Computed variants of a minibinder against a pterin pyrophosphokinase

The target is 2-amino-4-hydroxy-6-hydroxymethyldihydropteridine pyrophosphokinase, an enzyme of folate biosynthesis. The site considered here poses a problem of mixed character. Basic residues (Arg82, Lys87, Arg91, Lys111, Lys119, Arg120) lie among acidic ones (Glu77, Asp94, Asp96, Asp109, Glu116), with nonpolar surface at Leu70, Leu74 and Trp88. A binder must match charges without bringing like charges together, and still cover the greasy patches.

Binding was never measured: the structures and the effects described here all come from a structure prediction model.

Target sequence: MIDVFLLLGSNLGDRQSFLSDARNHIKTGIAPIVSASSVYETQSWGKTDEPDYLNQVLYLKTGMPPQQLLETILGIEKLMGRKREEKWGSRIIDIDILFYGHEIINETDLKVPHPELHKRMFTLEPLNEIAPDFIHPVLNKSIFELKSELKSDLHVKKL

The starting binder is a 65-residue helical minibinder, which the model could not place on the target with any certainty. Each variant below was built on the best design so far and compared with it.

Starting binder: SPMYHLQRRRPDLFEAMRQKVGPPLFDKALQELADAGNEEEQMAVFEKYRDMFDKAYDEAEAELQ

This is the structural model for those sequences.
């Protein structure tokens, strides 16, 4: 069983319901959720007229191989993406793999750890809530340290 | 970034966009996105290239359909 951290995101429609639906698909299609962060709200990519993102981090344990995990996640996103989405902005649901244990995966369609997680307060806040001591296998720093070092003006609010 | 999500979800469209823009310029834009130190800097880089990405997206998607 491998420790997996997933980031959920939604900024279109009934965002809380879409996060809940995603959690249910993950439970049935991947593994039970061991813990979940609070939901956090942040501004979407600097545009004032776009909806704010809701984000949540999930921790689960799975025996599913990383490529199969990616394929399952993409299937959940496709199933849930019944409404039209903006090409650069609004999303009904995003499910990103943050960590797959301490593995380093660098394939064209799959990068683990997520290459941008340490640059994003909307990822580090929820991740720090449930796993502050987890060590990033490339940067060799805890989530707490990565969050403490990140300088960001974007407002991230725990709901 | 939006480009990371596009590459993961639509690799055919991503590559078609890369060919429309031309690999040297497209790859430069991707490298600038990767070099950004936080989400605000990454946003600023994306906005710098937004018109280029938008045009390439629309042209590439039309050809794939």
């Amino acid at each position: 069983m491998i420790d997996v951290f997933l980031l959920l995101g939604s900024n279109l429609g009934d965002r809380q319901s879409f996060l809940s639906d995603a959690r249910n698909h993950i439970k049935t299609g991947i593994a039970p959720i061991v813990s979940a962060s609070s939901v956090y709200e942040t501004q979407s990519w600097g545009k004032t007229d776009e909806p704010d993102y809701l984000n949540q981090v999930l921790y689960l344990k799975t025996g599913m191989p990383p490529q199969q995990l990616l394929e399952t996640i993409l299937g959940i996103e496709k199933l849930m993406g019944r409404k039209r989405e903006e090409k650069w902005g609004s999303r009904i649901i995003d499910i990103d793999i943050l960590f797959y244990g301490h593995e380093i995966i660098n394939e064209t369609d799959l990068k683990v750890p997520h290459p941008e997680l340490h640059k994003r307060m909307f990822t580090l806040e929820p991740l720090n809530e449930i796993a502050p001591d987890f060590i990033h296998p490339v940067l060799n720093k805890s989530i707490f340290e990565l969050k403490s070092e990140l300088k960001s003006d974007l407002h991230v609010k725990k709901l | 970034s939006p480009m990371y999500h596009l590459q993961r979800r639509r690799p055919d469209l991503f590559e078609a966009m890369r060919q429309k823009v031309g690999p040297p310029l497209f790859d430069k834009a991707l490298q600038e996105l990767a070099d950004a130190g936080n989400e605000e800097e990454q946003m600023a880089v994306f906005e710098k290239y937004r018109d280029m990405f938008d045009k390439a997206y629309d042209e590439a998607e039309a050809e794939l359909q």

1. The first variant carried two edits, S1G in the N-terminal loop and R9K in helix 1. Together they were expected to reduce affinity, so neither was kept. R9K preserves the positive charge but changes the shape of the group that carries it, while S1G removes a small polar side chain. With neither binder placed reliably, the contacts cannot say which edit mattered.

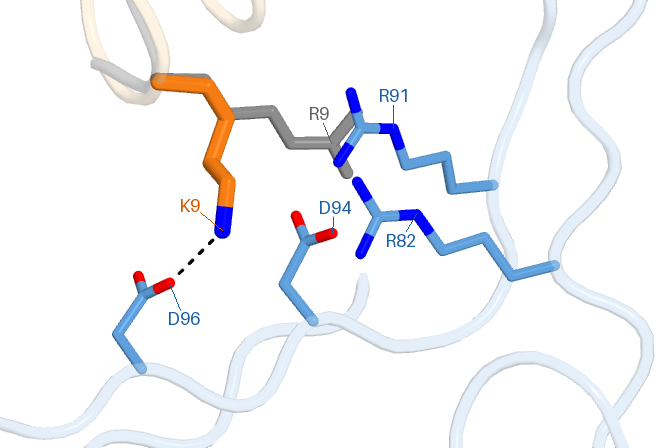
Close-up of R9K, with the old side chain in gray, the new one in orange and target residues Arg82, Arg91, Asp94 and Asp96 in blue; the old binder is laid onto the new pose. Throughout, dashed lines are the polar contacts of just the one model drawn; the text follows the consensus of the predictions, so the two can differ.

2. The next variant made a single edit, A60G, in helix 4. It was predicted to bind more weakly, and Ala60 stayed. Glycine tends to loosen helices, which may have carried a cost, but no dependable contact was available to test that idea.

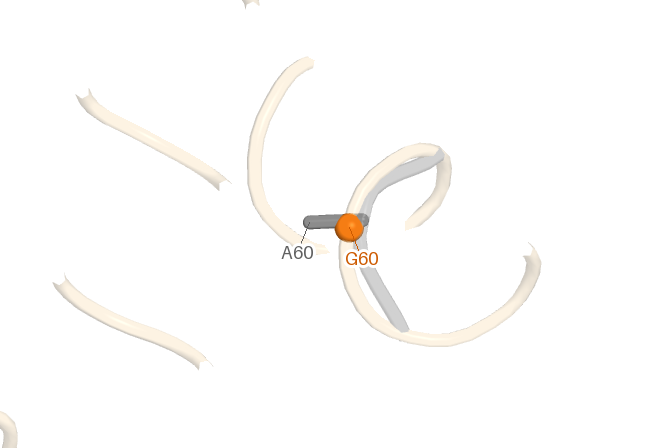
Close-up of A60G, with the old binder laid onto the new pose; no target residue is close enough to be drawn.

3. Y4F, in helix 1, removed only a hydroxyl group and kept the aromatic ring. The edit was expected to hurt binding, and Tyr4 was retained. The loss suggests that the polar end of the tyrosine may be useful, though without a trustworthy pose its partner could not be identified.

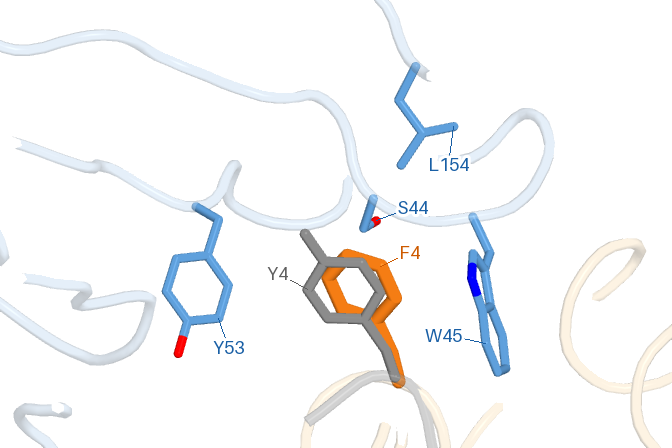
Close-up of Y4F, with the old binder laid onto the new pose and target residues Ser44, Trp45, Tyr53 and Leu154 drawn.

4. Two edits in helix 4 came together: E39Y and D54V. Predicted binding was about the same, and the best design so far was left unchanged. Both edits replace an acidic side chain with an uncharged one. Any separate effects could have been small or could have cancelled; the uncertain placement does not distinguish these possibilities.

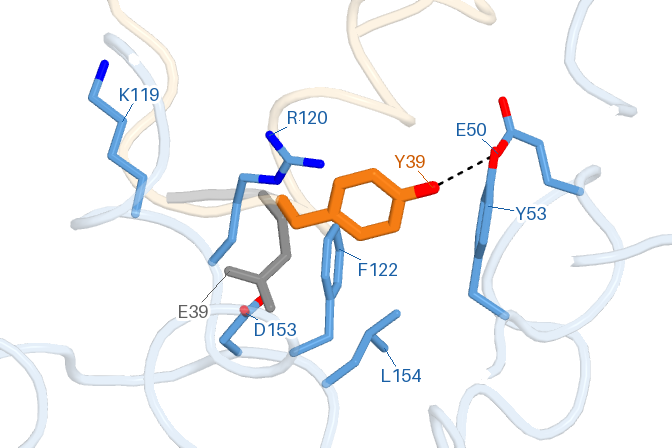
Close-up of E39Y, with target residues Glu50, Tyr53, Lys119, Arg120, Phe122, Asp153 and Leu154 drawn.

5. N38D changed a loop residue just before helix 4, swapping a neutral amide for a negatively charged carboxylate of similar size. Predicted binding was weaker, so Asn38 remained. The added charge is the obvious suspect, but no reliable contact showed what it might have disturbed.

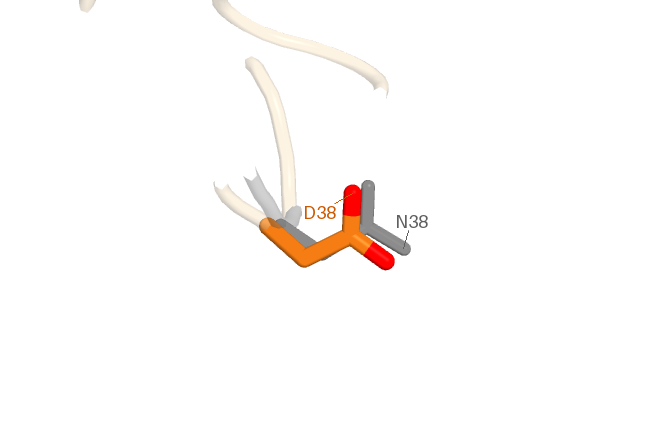
Close-up of N38D, with the old binder laid onto the new pose; no target residue is close enough to be drawn.

6. In helix 4, Y57N exchanged a large aromatic side chain for a small polar one. The variant was predicted to bind more weakly, and Tyr57 was kept. Losing the ring's nonpolar surface is a plausible reason, although the model still gave no firm position from which to confirm it.

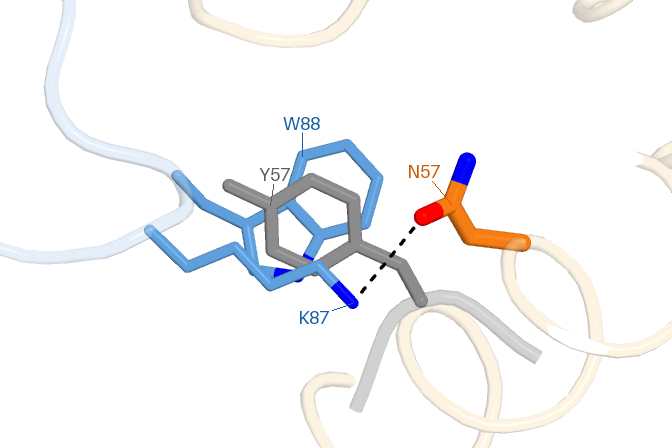
Close-up of Y57N, with target residues Lys87 and Trp88 drawn.

7. Q42E and R50K, both in helix 4, were tried as a pair. Predicted binding was stronger, and both edits were carried forward. The binder now had a confident position. Glu42 formed a salt bridge with the target's Arg120, although it also sat near the like-charged Glu116, and Lys50 made only slight contact with Trp88. The new charge pairing may have helped, but the two edits were not separated, and there were no earlier contacts to compare.

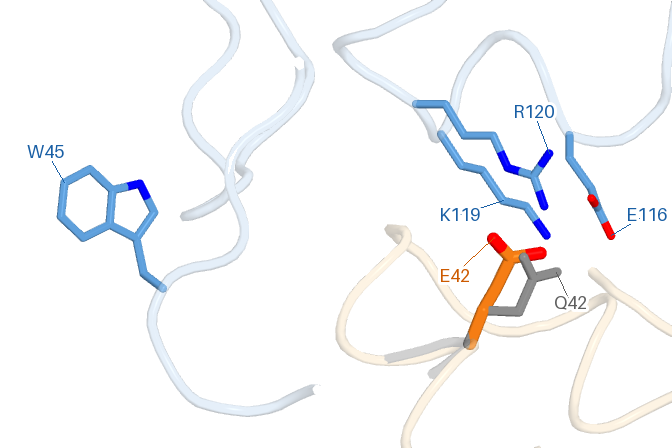
Close-up of Q42E, with target residues Trp45, Glu116, Lys119 and Arg120 drawn.

8. This variant combined S1G in the N-terminal loop with A34S in helix 3. The pair was expected to enhance affinity, and both edits joined the best design so far. Their direct contacts did not change: the backbone of residue 1 still hydrogen-bonded to Glu116, and that of residue 34 to Lys119. Elsewhere, Tyr4 gained a hydrogen bond to the backbone of Lys111, while His5 exchanged a hydrogen bond with Asp96 for contacts with Arg91. Contacts from Gln7 to Thr108 and from Arg8 to Leu74 disappeared. The gain may reflect this resettling of helix 1, but the contacts do not assign it to either edit.

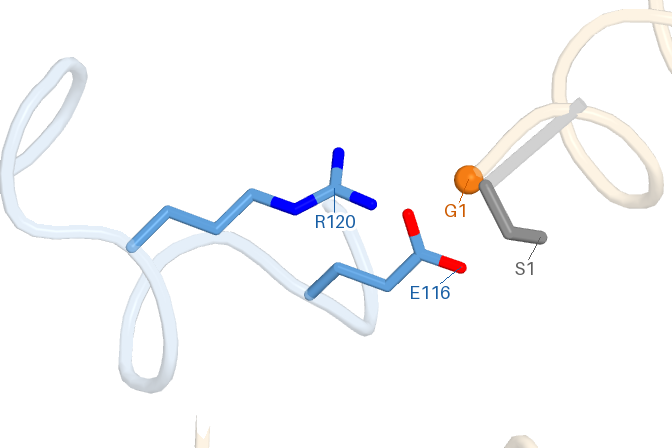
Close-up of S1G, with target residues Glu116 and Arg120 drawn.

9. R8I, in helix 1, replaced a long basic side chain with a branched nonpolar one. It was predicted to bind much more tightly and was carried forward. Arg8 had formed a salt bridge with Asp96; Ile8 gave that up and instead lay against Leu70 and Asp109. Arg9 also lost its packing on Glu77. Since this was a lone edit, the large gain belongs to it, and the likeliest reason is that a nonpolar side chain suits the surface of Leu70.

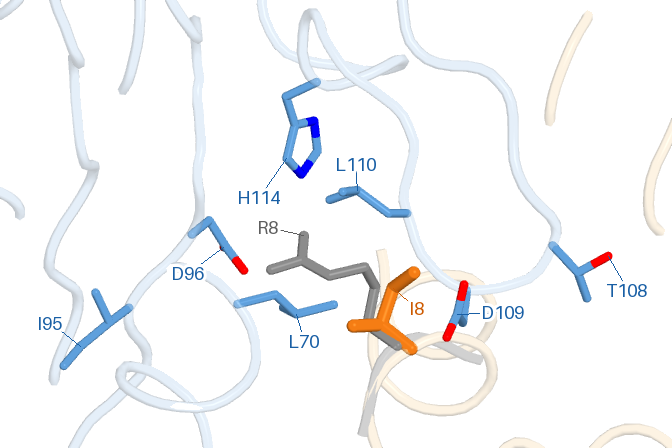
Close-up of R8I, with target residues Leu70, Ile95, Asp96, Thr108, Asp109, Leu110 and His114 drawn.

10. E40T, in helix 4, shortened an acidic side chain and removed its charge. No real change in affinity was expected, and Glu40 stayed. The glutamate had hydrogen-bonded to Ser152 and to the backbone of Asp153 and Leu154, but its charge also lay close to that of Asp153. Threonine kept only faint contact with Asp153 and Leu154. Losing the hydrogen bonds may have been offset by relief from the like charge.

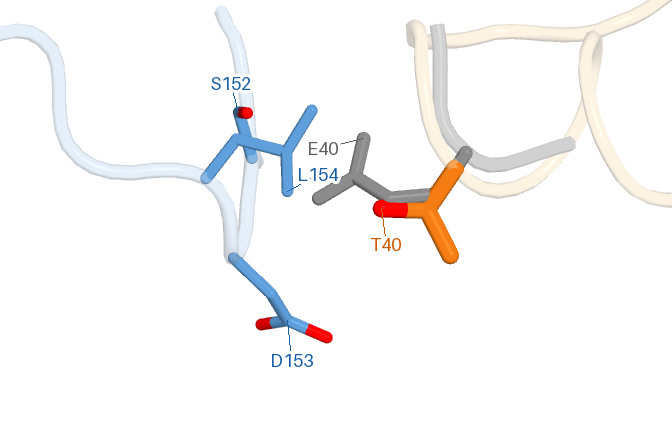
Close-up of E40T, with target residues Ser152, Asp153 and Leu154 drawn.

11. Three edits were made at once: H5Y in helix 1, N38Y in the loop before helix 4, and D58E in helix 4. Together they were expected to hurt binding badly, and none was kept. Before the change, His5 packed against Arg91 and hydrogen-bonded to Asp94, Asn38 hydrogen-bonded to the backbone of Lys151, and Asp58 formed a salt bridge with Lys87. Afterward the binder's placement was no longer reliable. The added bulk at positions 5 and 38 may have fitted poorly, but the three effects cannot be separated.

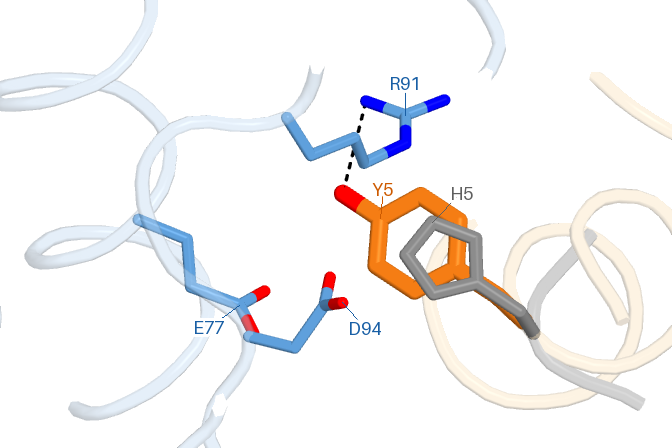
Close-up of H5Y, with target residues Glu77, Arg91 and Asp94 drawn.

12. L33F in helix 3 was combined with F53Y and A60G in helix 4. Predicted binding was stronger, and all three edits were carried forward. Leu33 had only brushed Lys119, whereas Phe33 packed against Glu116. Position 53 kept its aromatic contact with Trp88, and position 60 had no steady contact before or after. Glu42 also gained packing and a salt bridge with Lys119. The larger side chain at 33 and the extra charge pairing may both have contributed, but no edit can be credited alone. Although A60G on its own had been predicted to weaken the starting design, it was accepted in this combination.

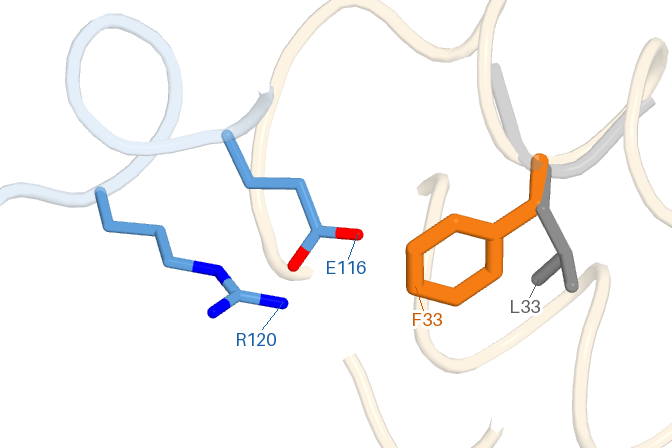
Close-up of L33F, with target residues Glu116 and Arg120 drawn.

13. G37A, in the loop before helix 4, was paired with E42K in helix 4. The variant was predicted to bind far more weakly, and both edits were dropped. Gly37 had made slight contact with Lys119 and Leu150, while Glu42 held salt bridges with Lys119 and Arg120. With the edits, confidence in the pose was lost. Reversing the charge at 42 would set lysine against two basic residues, a likely source of trouble, though G37A may have added to it.

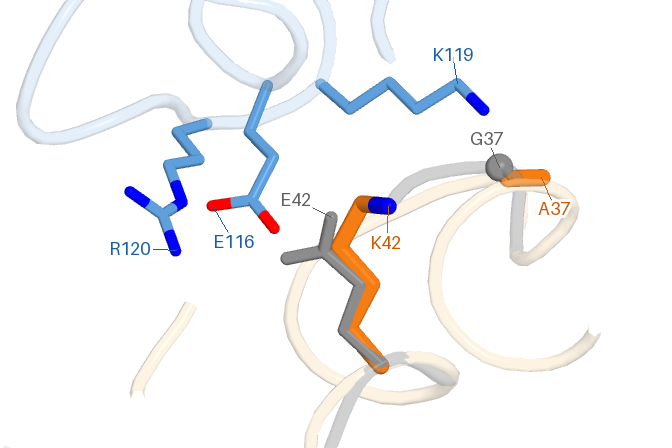
Close-up of E42K and G37A, with target residues Glu116, Lys119 and Arg120 drawn.

14. Y4E in helix 1 and E40R in helix 4 were introduced together. A large loss of affinity was expected, and neither edit was kept. Tyr4 had packed on Lys111, His114 and Pro115 and hydrogen-bonded to the backbone of Lys111; Glu4 instead sat near the like-charged Glu116. Arg40 gained a salt bridge with Asp153 but lost the glutamate's contacts with Ser152 and Leu154. Contacts made by Ile8 with Asp109 and by Glu42 with Lys119 also vanished. Replacing an aromatic ring with a charge at position 4 probably hurt, though its share is unknown.

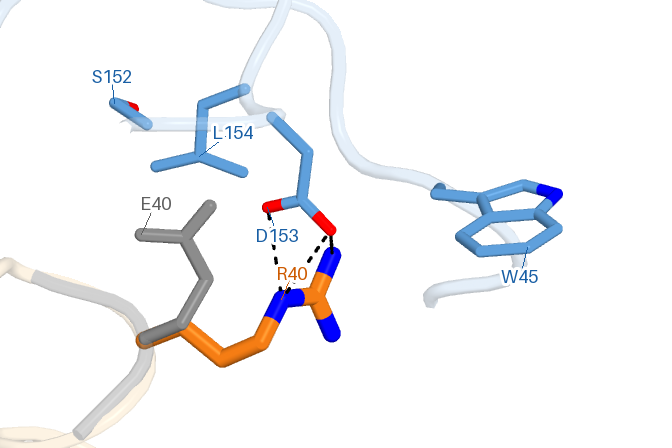
Close-up of E40R, with target residues Trp45, Ser152, Asp153 and Leu154 drawn.

15. Q7Y in helix 1 accompanied N38D in the loop before helix 4. Predicted binding was much weaker, and the best design so far kept Gln7 and Asn38. Tyr7 actually made more contacts than glutamine, adding Glu107, Asp109 and Lys111 to Thr108. Asp38, however, lost the hydrogen bond to the backbone of Lys151, and Ile8 lost its packing on Asp109. The loss at 38 may matter, in keeping with the weaker binding predicted for N38D alone, but the added contacts at 7 plainly did not rescue the pair.

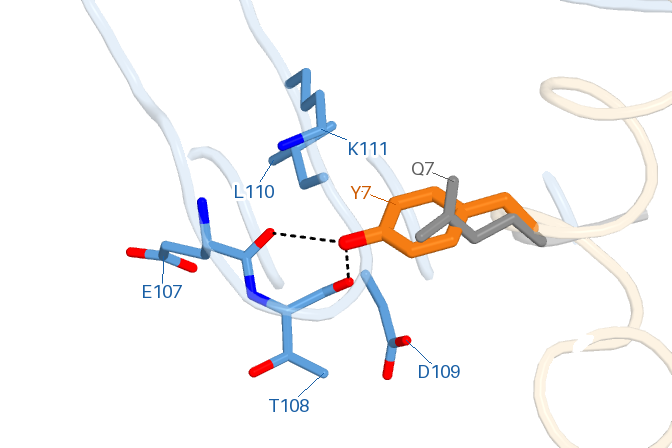
Close-up of Q7Y, with target residues Glu107, Thr108, Asp109, Leu110 and Lys111 drawn.

16. Three helix 4 edits were combined: E40N, D54E and Y57D. They were expected to reduce affinity greatly, and all were discarded. Glu40 had bonded to Ser152 and its neighbors, Asp54 had formed a salt bridge with Lys87 and a hydrogen bond with Trp88, and Tyr57 had packed on both Lys87 and Trp88. None of these contacts could be relied on afterward. Losing the aromatic ring at 57 is a reasonable suspect, but the edits were not tested apart.

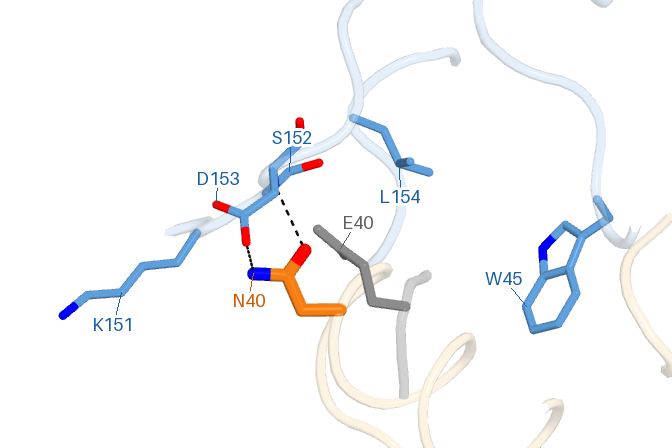
Close-up of E40N, with target residues Trp45, Lys151, Ser152, Asp153 and Leu154 drawn.

17. I8R in helix 1 was joined by E42M in helix 4. The variant was predicted to bind far more weakly, and Ile8 and Glu42 stayed. Arg8 still touched Leu70, and it gained a salt bridge with Asp96 and a hydrogen bond to the backbone of Ile95, but it lost Asp109. Met42 packed on Glu116 and Lys119 without the salt bridges to Lys119 and Arg120. Losing that charge pairing probably contributed, as may the return of arginine at 8, which had been the weaker choice when R8I was tested alone.

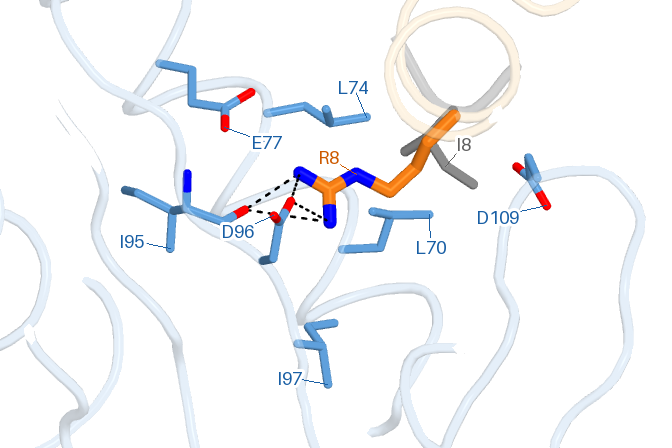
Close-up of I8R, with target residues Leu70, Leu74, Glu77, Ile95, Asp96, Ile97 and Asp109 drawn.

The best design overall was the one reached with L33F, F53Y and A60G, which also carried Q42E, R50K, S1G, A34S and R8I. Its predicted binding was far stronger than the starting binder's, and its pose was confident.

Final binder: GPMYHLQIRRPDLFEAMRQKVGPPLFDKALQEFSDAGNEEEEMAVFEKYKDMYDKAYDEGEAELQ

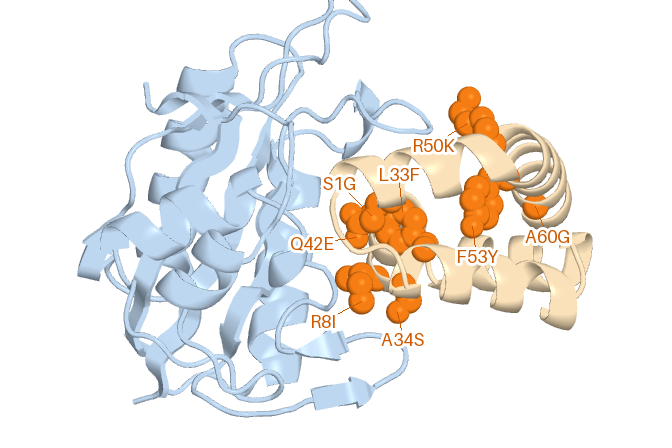
The whole final complex, with the target in pale blue, the binder in pale orange and the side chains that differ from the start shown as orange spheres.

What the predictions favor for this target is a nonpolar and aromatic core framed by well-placed charges. Trp88 is the center of that core, covered by Pro2, Met3, Met17, Phe46, Tyr53 and Tyr57, with Lys50 alongside. Position 57 appears to need its aromatic ring: both replacements accompanied weaker predicted binding, though one came with other edits. Position 8 favors a nonpolar side chain against Leu70, the clearest single lesson here. Position 4 favors tyrosine, which combines a ring with a hydrogen bond to the backbone of Lys111.

Acidic side chains suit the basic patches. Glu42 pairs with Lys119 and Arg120, while Asp54 and Asp58 pair with Lys87. Lysine or methionine at 42 appeared only in much weaker variants, always beside another edit. On the acidic side, Arg9 pairs with Glu77 and Asp96. Asn38 is best left alone, since every variant that changed it was predicted to be weaker. Glu40 is more forgiving: threonine was tolerated despite the lost hydrogen bonds.

The predictions advise against placing positive charge beside Lys119 and Arg120, negative charge near Glu116 without a basic partner, or polar groups where Trp88 and Leu70 need nonpolar cover. They also caution against counting contacts as proof of improvement, because Tyr7 and Arg8 both gained some in variants expected to bind much more weakly.